The target is acetolactate synthase from Paracoccaceae.

Target sequence: MMRFVPIMALAVCYGVTAQAGFPKVPSNQMFELFQEGVLDEADNGRVYYLGLIAPEIAKGARVGYEAANKDIDVLCEHYALAKAMVPKDGGTPAHEVIIRLMDRAVEYGEVNPAVRQYMGFFDISKGTCVWH

Starting nanobody, numbered sequentially rather than by an antibody scheme: QVQLVESGGGLVQAGGSLRLSCAASGSTFSFILMGWYRQAPGKQREVVATSVNGGPIHYADSVKGRFTISRDNDKNTVDLQMNNLKPEDTADYYCRAFRFGPSLKYFDYWGQGTQVTVSS

The two are predicted to dock like this:
């Protein structure tokens, strides 16, 4: 009589951290990268832009304005800041970060009043995200 | 060329009210963000209130319930109604207008500012 199937205890560590390369945010919402890049204008310098699709900010969905702003803070400090300081184009660091959450995709430079969005503007000149 | 023109600043006693107005001239484009910012002497510029198309109005905690932002997209104007003013509200107030441009360009305009002084 020799039937032992060892029952493995499920170790729930932090296997939930690998969500599409974005940090875990306070609301636990998920994001899809839509657009990112460095915006450049001679008079205002360089700005890192991050556009994310965030379906859960939609009208009647579970993530509201205050929760989304806390998520935007985390996205700036733990994702956008590093990318703004070492841009992919090899240019000078950005001095500002713009994060845009949208409930559906809006191409950069388009305006769609039906889209729910939350935006954060951050001064990063001192090496941390300061809401601006 | 786009210019932001602020008006409505001045001297007021604590508890009083002011209405700031800002008009974006020289543009037929709508701005994604219009808002008000302030800078007191020796302090960093801070957000007061912003209006983002397709999103909510944002207020700094220090002004919630006392200040009201309103926006007219047809006229490219943004106003700030300031009620129950306090000496701590003394600052230069700046209008901002931001729009996305084509091909990862942007346009970010700032006004020259209007002084608000709140005396006790």
């Amino acid at each position: 009589m020799m039937r032992f199937v060892p029952i493995m205890a499920l170790a729930v560590c932090y296997g939930v951290t690998a969500q599409a390369g974005f940090p875990k945010v306070p609301s636990n919402q998920m994001f899809e990268l839509f657009q990112e890049g460095v915006l450049d204008e001679a008079d205002n310098g360089r700005v890192y832009y991050l556009g994310l699709i965030a379906p859960e900010i939609a009208k009647g969905a579970r993530v509201g304005y205050e929760a989304a702003n806390k998520d935007i803070d985390v996205l700036c400090e733990h994702y956008a800041l590093a990318k703004a300081m070492v841009p992919k184009d090899g240019g000078t660091p950005a001095h500002e970060v713009i994060i845009r959450l949208m409930d559906r995709a809006v191409e950069y430079g388009e305006v769609n009043p039906a889209v729910r969005q939350y935006m954060g503007f951050f001064d990063i000149s001192k090496g941390t995200c300061v809401w601006h | 060329q786009v210019q932001l023109v602020e008006s409505g600043g001045g001297l007021v006693q604590a508890g009083g009210s002011l209405r700031l107005s800002c008009a974006a001239s020289g543009s037929t484009f709508s701005f994604i963000l219009m808002g008000w910012y302030r800078q007191a002497p020796g302090k960093q510029r801070e957000v007061v209130a912003t209006s983002v198309n397709g999103g909510p109005i944002h207020y700094a905690d220090s002004v919630k319930g006392r200040f009201t932002i309103s926006r007219d997209n047809d006229k490219n104007t943004v106003d700030l109604q300031m009620n129950n003013l306090k000496p701590e509200d003394t600052a230069d107030y700046y209008c901002r207008a931001f729009r996305f441009g084509p091909s990862l360009k942007y346009f970010d305009y700032w006004g020259q500012g209007t002084q608000v002084t709140v005396s006790s």

The structures and binding effects described here are plausible, but they are computed predictions, not measurements.

## Variant 1

In this model, Gly54 to Phe and His58 to Lys in CDR2, with Tyr106 to Pro in CDR3, appear to improve binding. The nanobody shifts on the target. Gly54 shared a backbone hydrogen bond with target Gln117; Phe54 bonds to the Met119 backbone instead and lays its ring against Gln117, Tyr118 and Met119, probably burying more of that strand. Position 58 exchanges a hydrogen bond to target Tyr65 for contact with Trp131 and His132. Pro106 gives up the tyrosine's backbone partners, target Asn44 and Gly45, and sits against Leu39, Asp40 and Glu41.

No substitution can be credited alone. All three are kept, and this variant becomes the template, the best design so far, on which the next is built and judged.

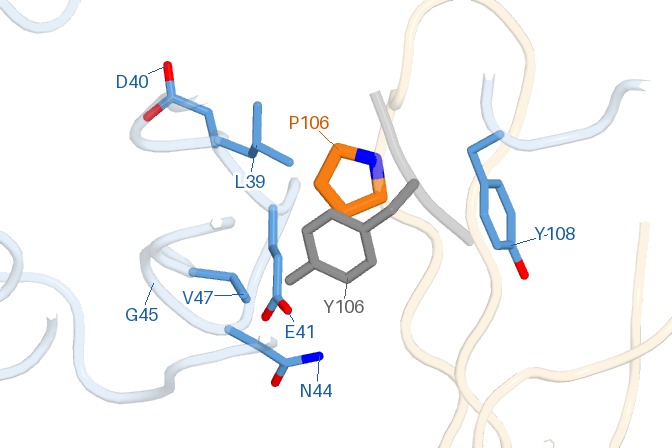
Tyr106 to Pro near target Leu39, Glu41 and Asn44, with the old side chain gray, the new one orange and target residues blue. Throughout, dashed lines are the polar contacts of just the one model drawn; the discussion ignores those that don't recur across predictions.

## Variant 2

Phe100 to Leu, in CDR3, yields a binder predicted to be tighter. The phenylalanine touched target Leu39, Tyr49, Ile98 and Tyr108, while leucine keeps only the tyrosines. Lost contacts hardly explain a gain, though a smaller, more flexible hydrophobe may fit this patch more easily. Leu100 enters the template.

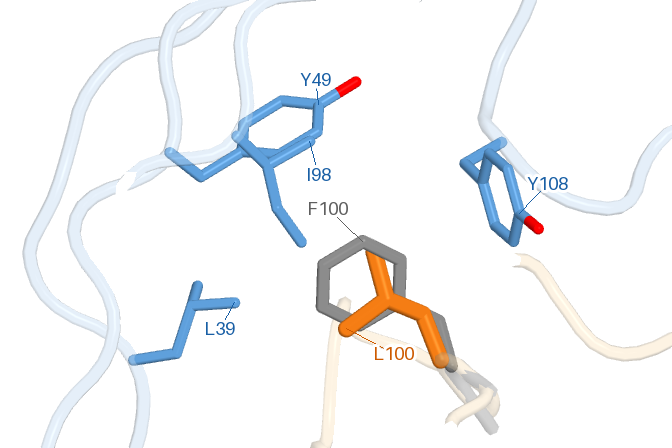
Phe100 to Leu among target Leu39, Tyr49, Ile98 and Tyr108.

## Variant 3

For Phe54 to Gly with Leu104 to Gly, the predicted effect on binding is strongly unfavorable. No reliable binding mode emerges. In the template, Phe54 covers target Gln117 to Met119, and Leu104 in CDR3 meets target Leu39 and Tyr49. Glycines remove both hydrophobic side chains and probably loosen both loops. The template stands.

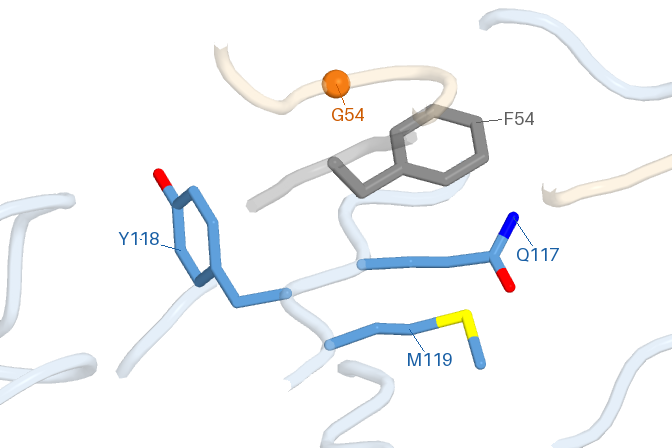
Phe54 to Gly beside target Gln117, Tyr118 and Met119.

## Variant 4

Ile32 to Leu in CDR1, with Asn53 to Ser in CDR2, appears to make the modelled binder better. Leu32 keeps target Met119 and Phe121 and trades Tyr108 for Ile98, so its branching may suit this nonpolar strand surface. Position 53 only grazes target Met119 before and after. Elsewhere, binder Leu100 gains target Ile98 and Pro106 gains Ala42, while binder Val52 leaves Met119. The contacts point toward Leu32, but the substitutions are not separated, and both join the template.

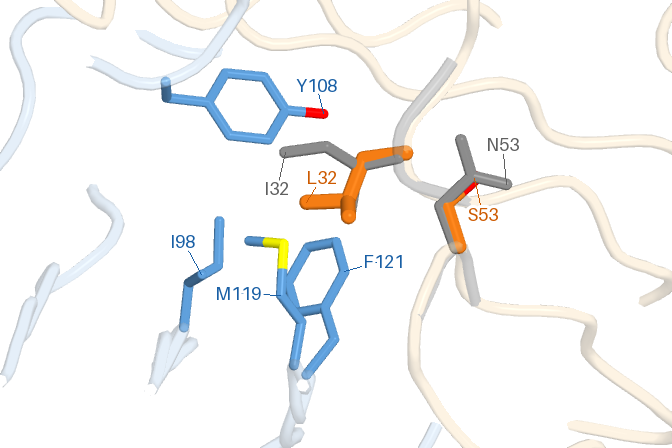
Ile32 to Leu and Asn53 to Ser, with target Ile98, Tyr108, Met119 and Phe121.

## Variant 5

Together, Val52 to Ile, Pro56 to Phe and Arg96 to Gln give a much looser predicted binder. It adopts a different pose. Arg96, in CDR3, formed a salt bridge with target Glu96; neutral glutamine cannot, and hydrogen-bonds to the target Gly109 backbone instead. In CDR2, position 52 moves from target Phe121 to Tyr108, and Phe56 finds no stable partner where proline had Trp131. The lost charge pair is one plausible cause, and none of the three is kept.

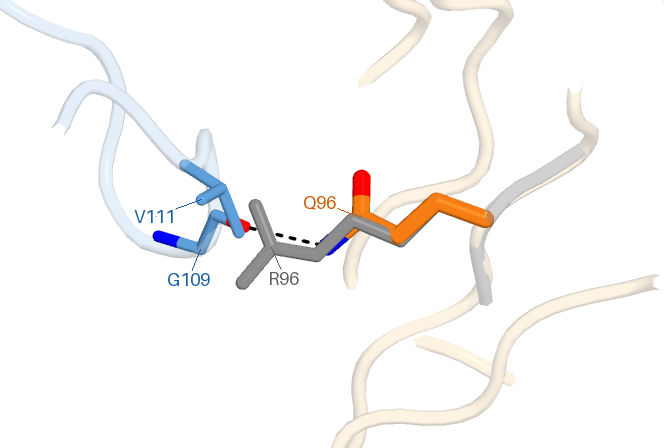
Arg96 to Gln near target Gly109 and Val111, with the template laid onto the variant's pose.

## Variant 6

The computed effect of Leu33 to Met, Phe54 to Met and Pro56 to Arg is highly unfavorable. The pose shifts. In CDR1, Met33 retains target Phe121 but loses His132. Met54 touches only Gln117, without the ring's reach to Tyr118 and Met119 or the backbone hydrogen bond. Arg56 keeps target Trp131 and adds a salt bridge to Asp73, which apparently cannot repay the lost packing. The template is unchanged.

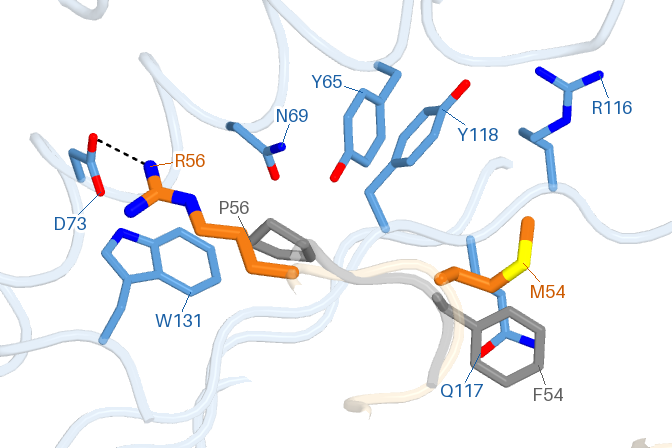
Phe54 to Met and Pro56 to Arg, with target Asp73, Gln117, Tyr118 and Trp131.

## Variant 7

In the model, Pro56 to Thr with Pro106 to Lys leaves the nanobody worse at binding. Position 56 moves from target Trp131 to Tyr65. Lys106 keeps target Asp40, loses Leu39 and Ala42, and gains Val47 and a hydrogen bond to the Gly45 backbone. It forms no salt bridge despite the acidic loop nearby. Perhaps the prolines help by stiffening their loops, and both stay in the template.

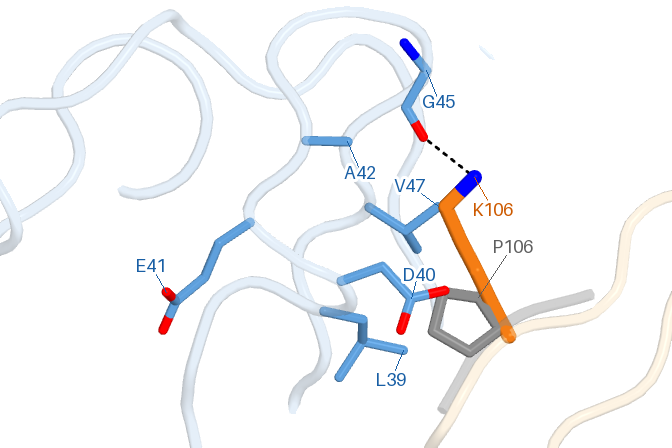
Pro106 to Lys beside target Leu39, Asp40, Ala42, Gly45 and Val47.

## Variant 8

Val52 to Thr, Gly55 to Leu and Lys58 to Phe, all in CDR2, produce a far weaker predicted binder. The model cannot place it with confidence. In the template, Val52 touches target Phe121, the Gly55 backbone hydrogen-bonds to Tyr65, and Lys58 lies against Trp131 and His132. A hydroxyl beside the Phe121 ring, a crowded turn or the loss of lysine could each be responsible. All three are dropped.

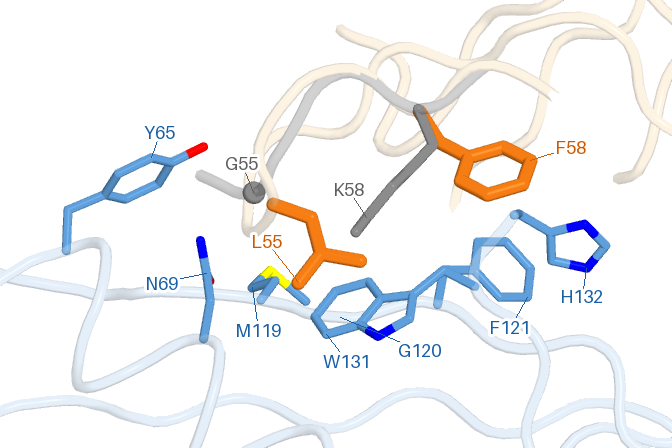
Gly55 to Leu and Lys58 to Phe near target Tyr65, Trp131 and His132, with the variant laid onto the template's pose.

## Variant 9

With Leu33 to Glu and Leu100 to Val, the expected effect on binding is severely unfavorable. There is no dependable pose. Glutamate would put a charge where Leu33 meets target Phe121 and His132, and valine may be too short to span target Tyr49, Ile98 and Tyr108 as Leu100 does. The template retains both leucines.

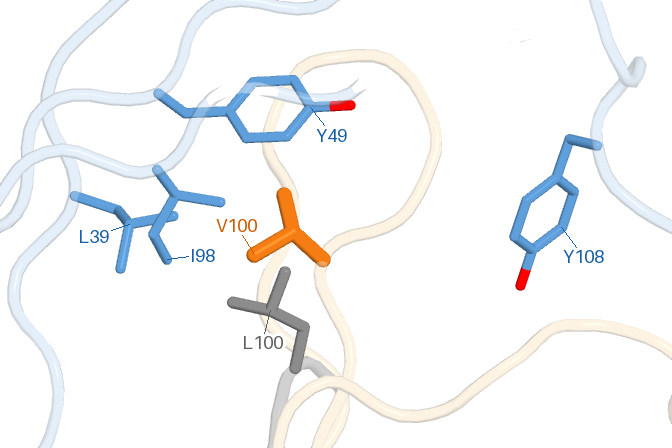
Leu100 to Val among target Leu39, Tyr49, Ile98 and Tyr108.

## Variant 10

Leu104 to Ile appears, in this model, to leave the binder worse at binding. Leucine touches target Leu39, Tyr49 and Tyr108, whereas isoleucine misses Tyr108. The two are alike in size and hydrophobicity, so shape probably matters here: branching next to the backbone shortens the reach of the side chain's bulk. Leu104 stays.

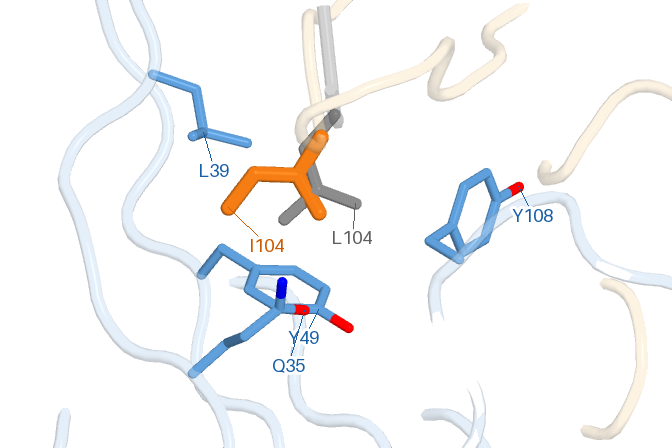
Leu104 to Ile with target Gln35, Leu39, Tyr49 and Tyr108.

## Variant 11

Applied to the template, Leu33 to Tyr, Gly55 to Asp and Arg96 to Gly yield a much looser binder by prediction. Its placement is too uncertain to read contacts from. Tyrosine may crowd the space Leu33 fills by target Phe121 and His132, aspartate may disturb the turn that bonds to Tyr65, and Gly96 cannot pair with target Glu96. None is carried forward.

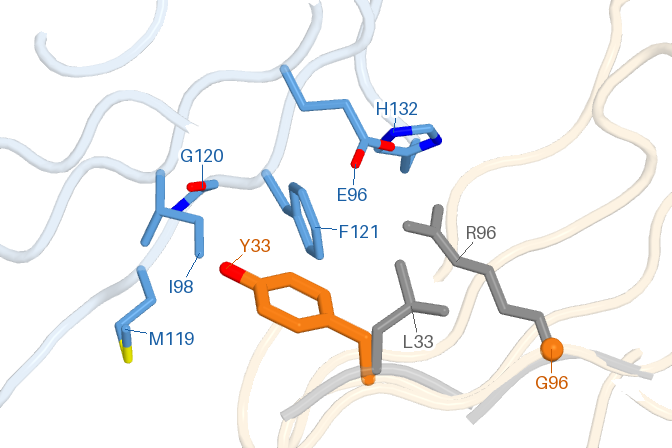
Leu33 to Tyr and Arg96 to Gly near target Glu96, Phe121 and His132, with the variant laid onto the template's pose.

## Variant 12

For Thr50 to Tyr, in CDR2, the modelled effect is strongly unfavorable. This substitution alone is enough to leave no credible pose. Thr50 rests against His132, the target's last residue, and hydrogen-bonds to its backbone. Tyrosine also has a hydroxyl, but at the far end of a ring, so it probably both misses that bond and crowds the chain end. Thr50 remains.

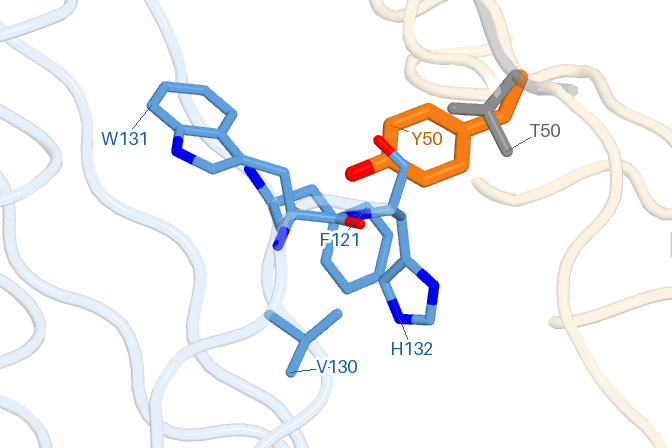
Thr50 to Tyr near target Phe121, Trp131 and His132, with the variant laid onto the template's pose.

## Variant 13

Gly55 to Leu, Leu100 to Tyr and Asp108 to Tyr appear to make the modelled nanobody far worse at binding. No binding mode is trustworthy. Binder Asp108, in CDR3, lies near the like charge of target Glu96, so removing it could in principle help. Any such benefit is hidden, perhaps by a bulky residue in the turn at 55 or by a ring returning to position 100, where leucine outperformed phenylalanine. The template is retained.

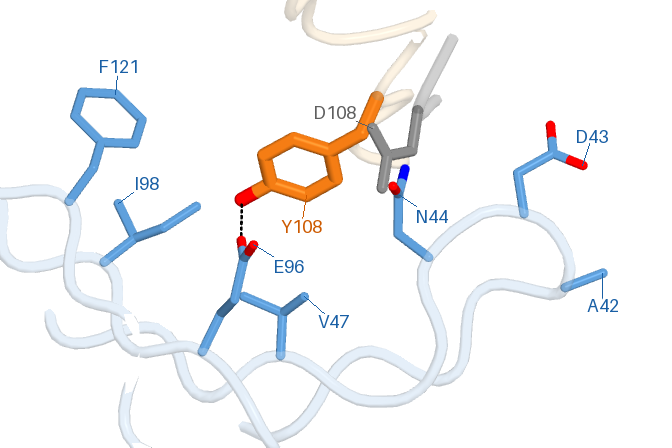
Binder Asp108 to Tyr, with target Asn44, Val47, Glu96, Ile98 and Phe121.

## Variant 14

Phe54 to Gly with Phe98 to Val gives a binder expected to be much weaker. The model settles on no convincing complex. One ring covered target Gln117 to Met119, and the other, in CDR3, covered Val47, Ile98 and Phe121. Removing both likely strips much of the hydrophobic contact with the target's strands, though their shares cannot be separated. Both phenylalanines stay.

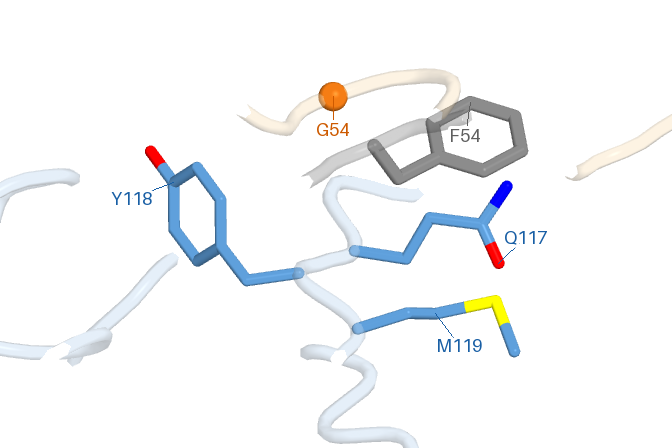
Phe54 to Gly alongside target Gln117, Tyr118 and Met119.

## Variant 15

The predicted effect of Gly55 to Ser, Leu100 to Arg and Leu104 to Gly is very unfavorable. The nanobody docks differently. Arg100 leaves the patch around target Tyr49 and Tyr108, forming salt bridges with Glu96 and Asp123 and a backbone hydrogen bond with Asn44. Gly104 merely brushes target His95, and Ser55 touches Met119 in place of the bond to Tyr65. The new charge pairs seem a poor exchange for the leucines' nonpolar contacts, and the variant is set aside.

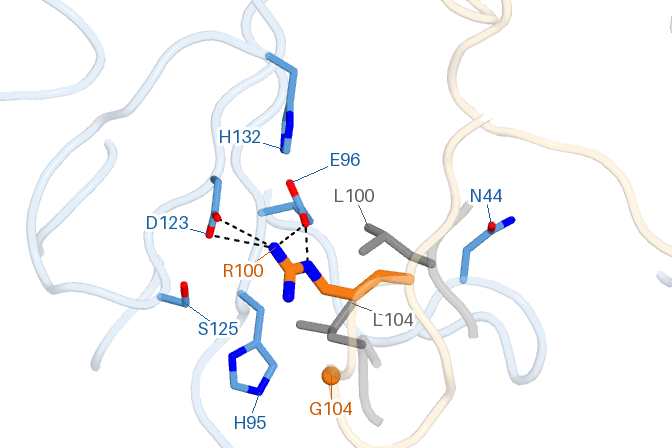
Leu100 to Arg and Leu104 to Gly near target Asn44, His95, Glu96 and Asp123, with the template laid onto the variant's pose.

## Variant 16

In this model, Lys58 to Leu seems to leave the binder far worse at binding. It has no well-defined pose. Lysine lay against target Trp131 and His132 without a salt bridge, so the contacts alone do not explain so large a loss. Its length, or a positive charge near these rings and the target's C-terminus, may supply what leucine lacks. Lys58 is kept.

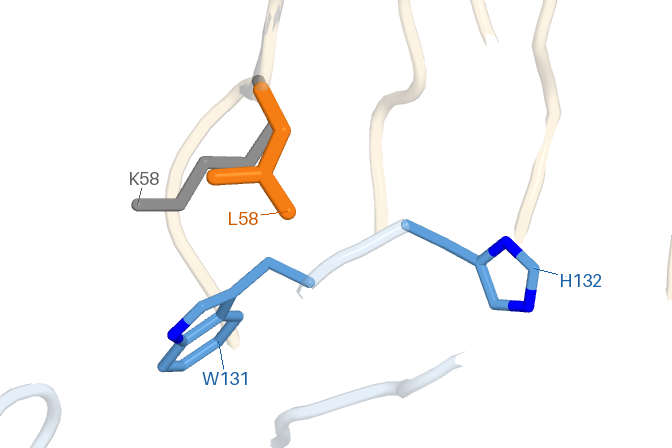
Lys58 to Leu beside target Trp131 and His132, with the variant laid onto the template's pose.

## Variant 17

Lys58 to Thr, Phe98 to Ile and Leu100 to Ile result in a much looser computed binder. It cannot be positioned reliably. Threonine is short for reaching target Trp131 and His132. The isoleucines remain hydrophobic, but may not reproduce the fit of Phe98 against target Val47, Ile98 and Phe121, or of Leu100 against Tyr49 and Tyr108. The template stands.

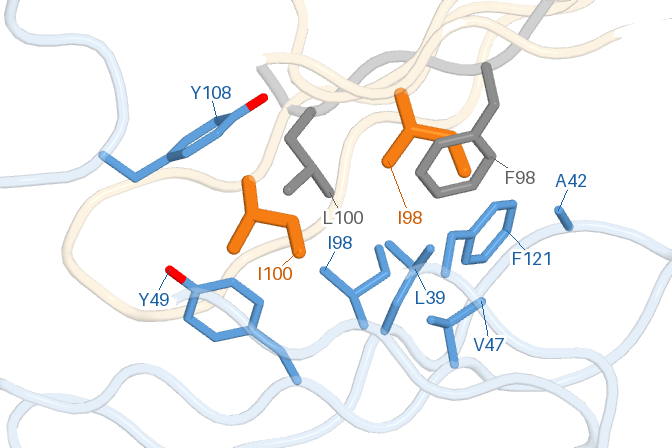
Phe98 to Ile and Leu100 to Ile among target Val47, Tyr49, Ile98, Tyr108 and Phe121.

## Variant 18

For Thr50 to Pro, Lys58 to Gln and Arg96 to Gln, the expected effect is strongly unfavorable. Again the pose is unresolved. Proline lacks the hydroxyl with which Thr50 could bond to target His132, while the glutamines remove the positive charges beside Trp131 and opposite Glu96. Any of these might account for the loss, and none is adopted.

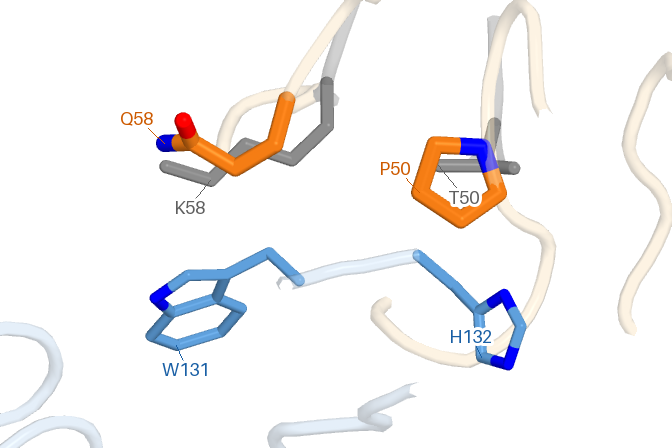
Thr50 to Pro and Lys58 to Gln near target Trp131 and His132, with the variant laid onto the template's pose.

## What the predictions favor

The best design is variant 4, carrying Ile32 to Leu, Asn53 to Ser, Gly54 to Phe, His58 to Lys, Phe100 to Leu and Tyr106 to Pro. It is predicted to bind far better than the starting nanobody, with a confidently modelled interface.

Final sequence: QVQLVESGGGLVQAGGSLRLSCAASGSTFSFLLMGWYRQAPGKQREVVATSVSFGPIKYADSVKGRFTISRDNDKNTVDLQMNNLKPEDTADYYCRAFRLGPSLKPFDYWGQGTQVTVSS

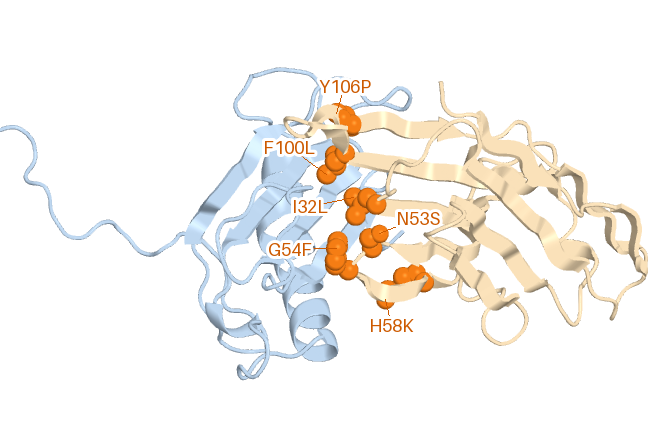
The final complex, with the target pale blue, the binder pale orange and side chains that differ from the start as orange spheres.

The predictions favor close-fitting hydrophobic cover of the target's strands. Binder Leu32, Leu33, Val52 and Phe98 gather around target Phe121, and Phe54 lies along Gln117 to Met119 with a backbone hydrogen bond. The patch at target Tyr49 and Tyr108 favors leucines: single substitutions rank leucine above phenylalanine at binder position 100 and above isoleucine at 104.

At the target's C-terminus, the model favors a small hydrogen-bonding residue at binder position 50 and lysine at 58, with framework Tyr37 also bonding to His132. Binder Arg96 opposite target Glu96, Gly55 in the turn and prolines at 56 and 106 look worth keeping, although they were changed only in combinations.

The things to avoid are bulk at position 50, a plain hydrophobe in place of Lys58, and shrinking the hydrophobic anchors or trading them for charges. New salt bridges do not compensate in the variants that lose this packing.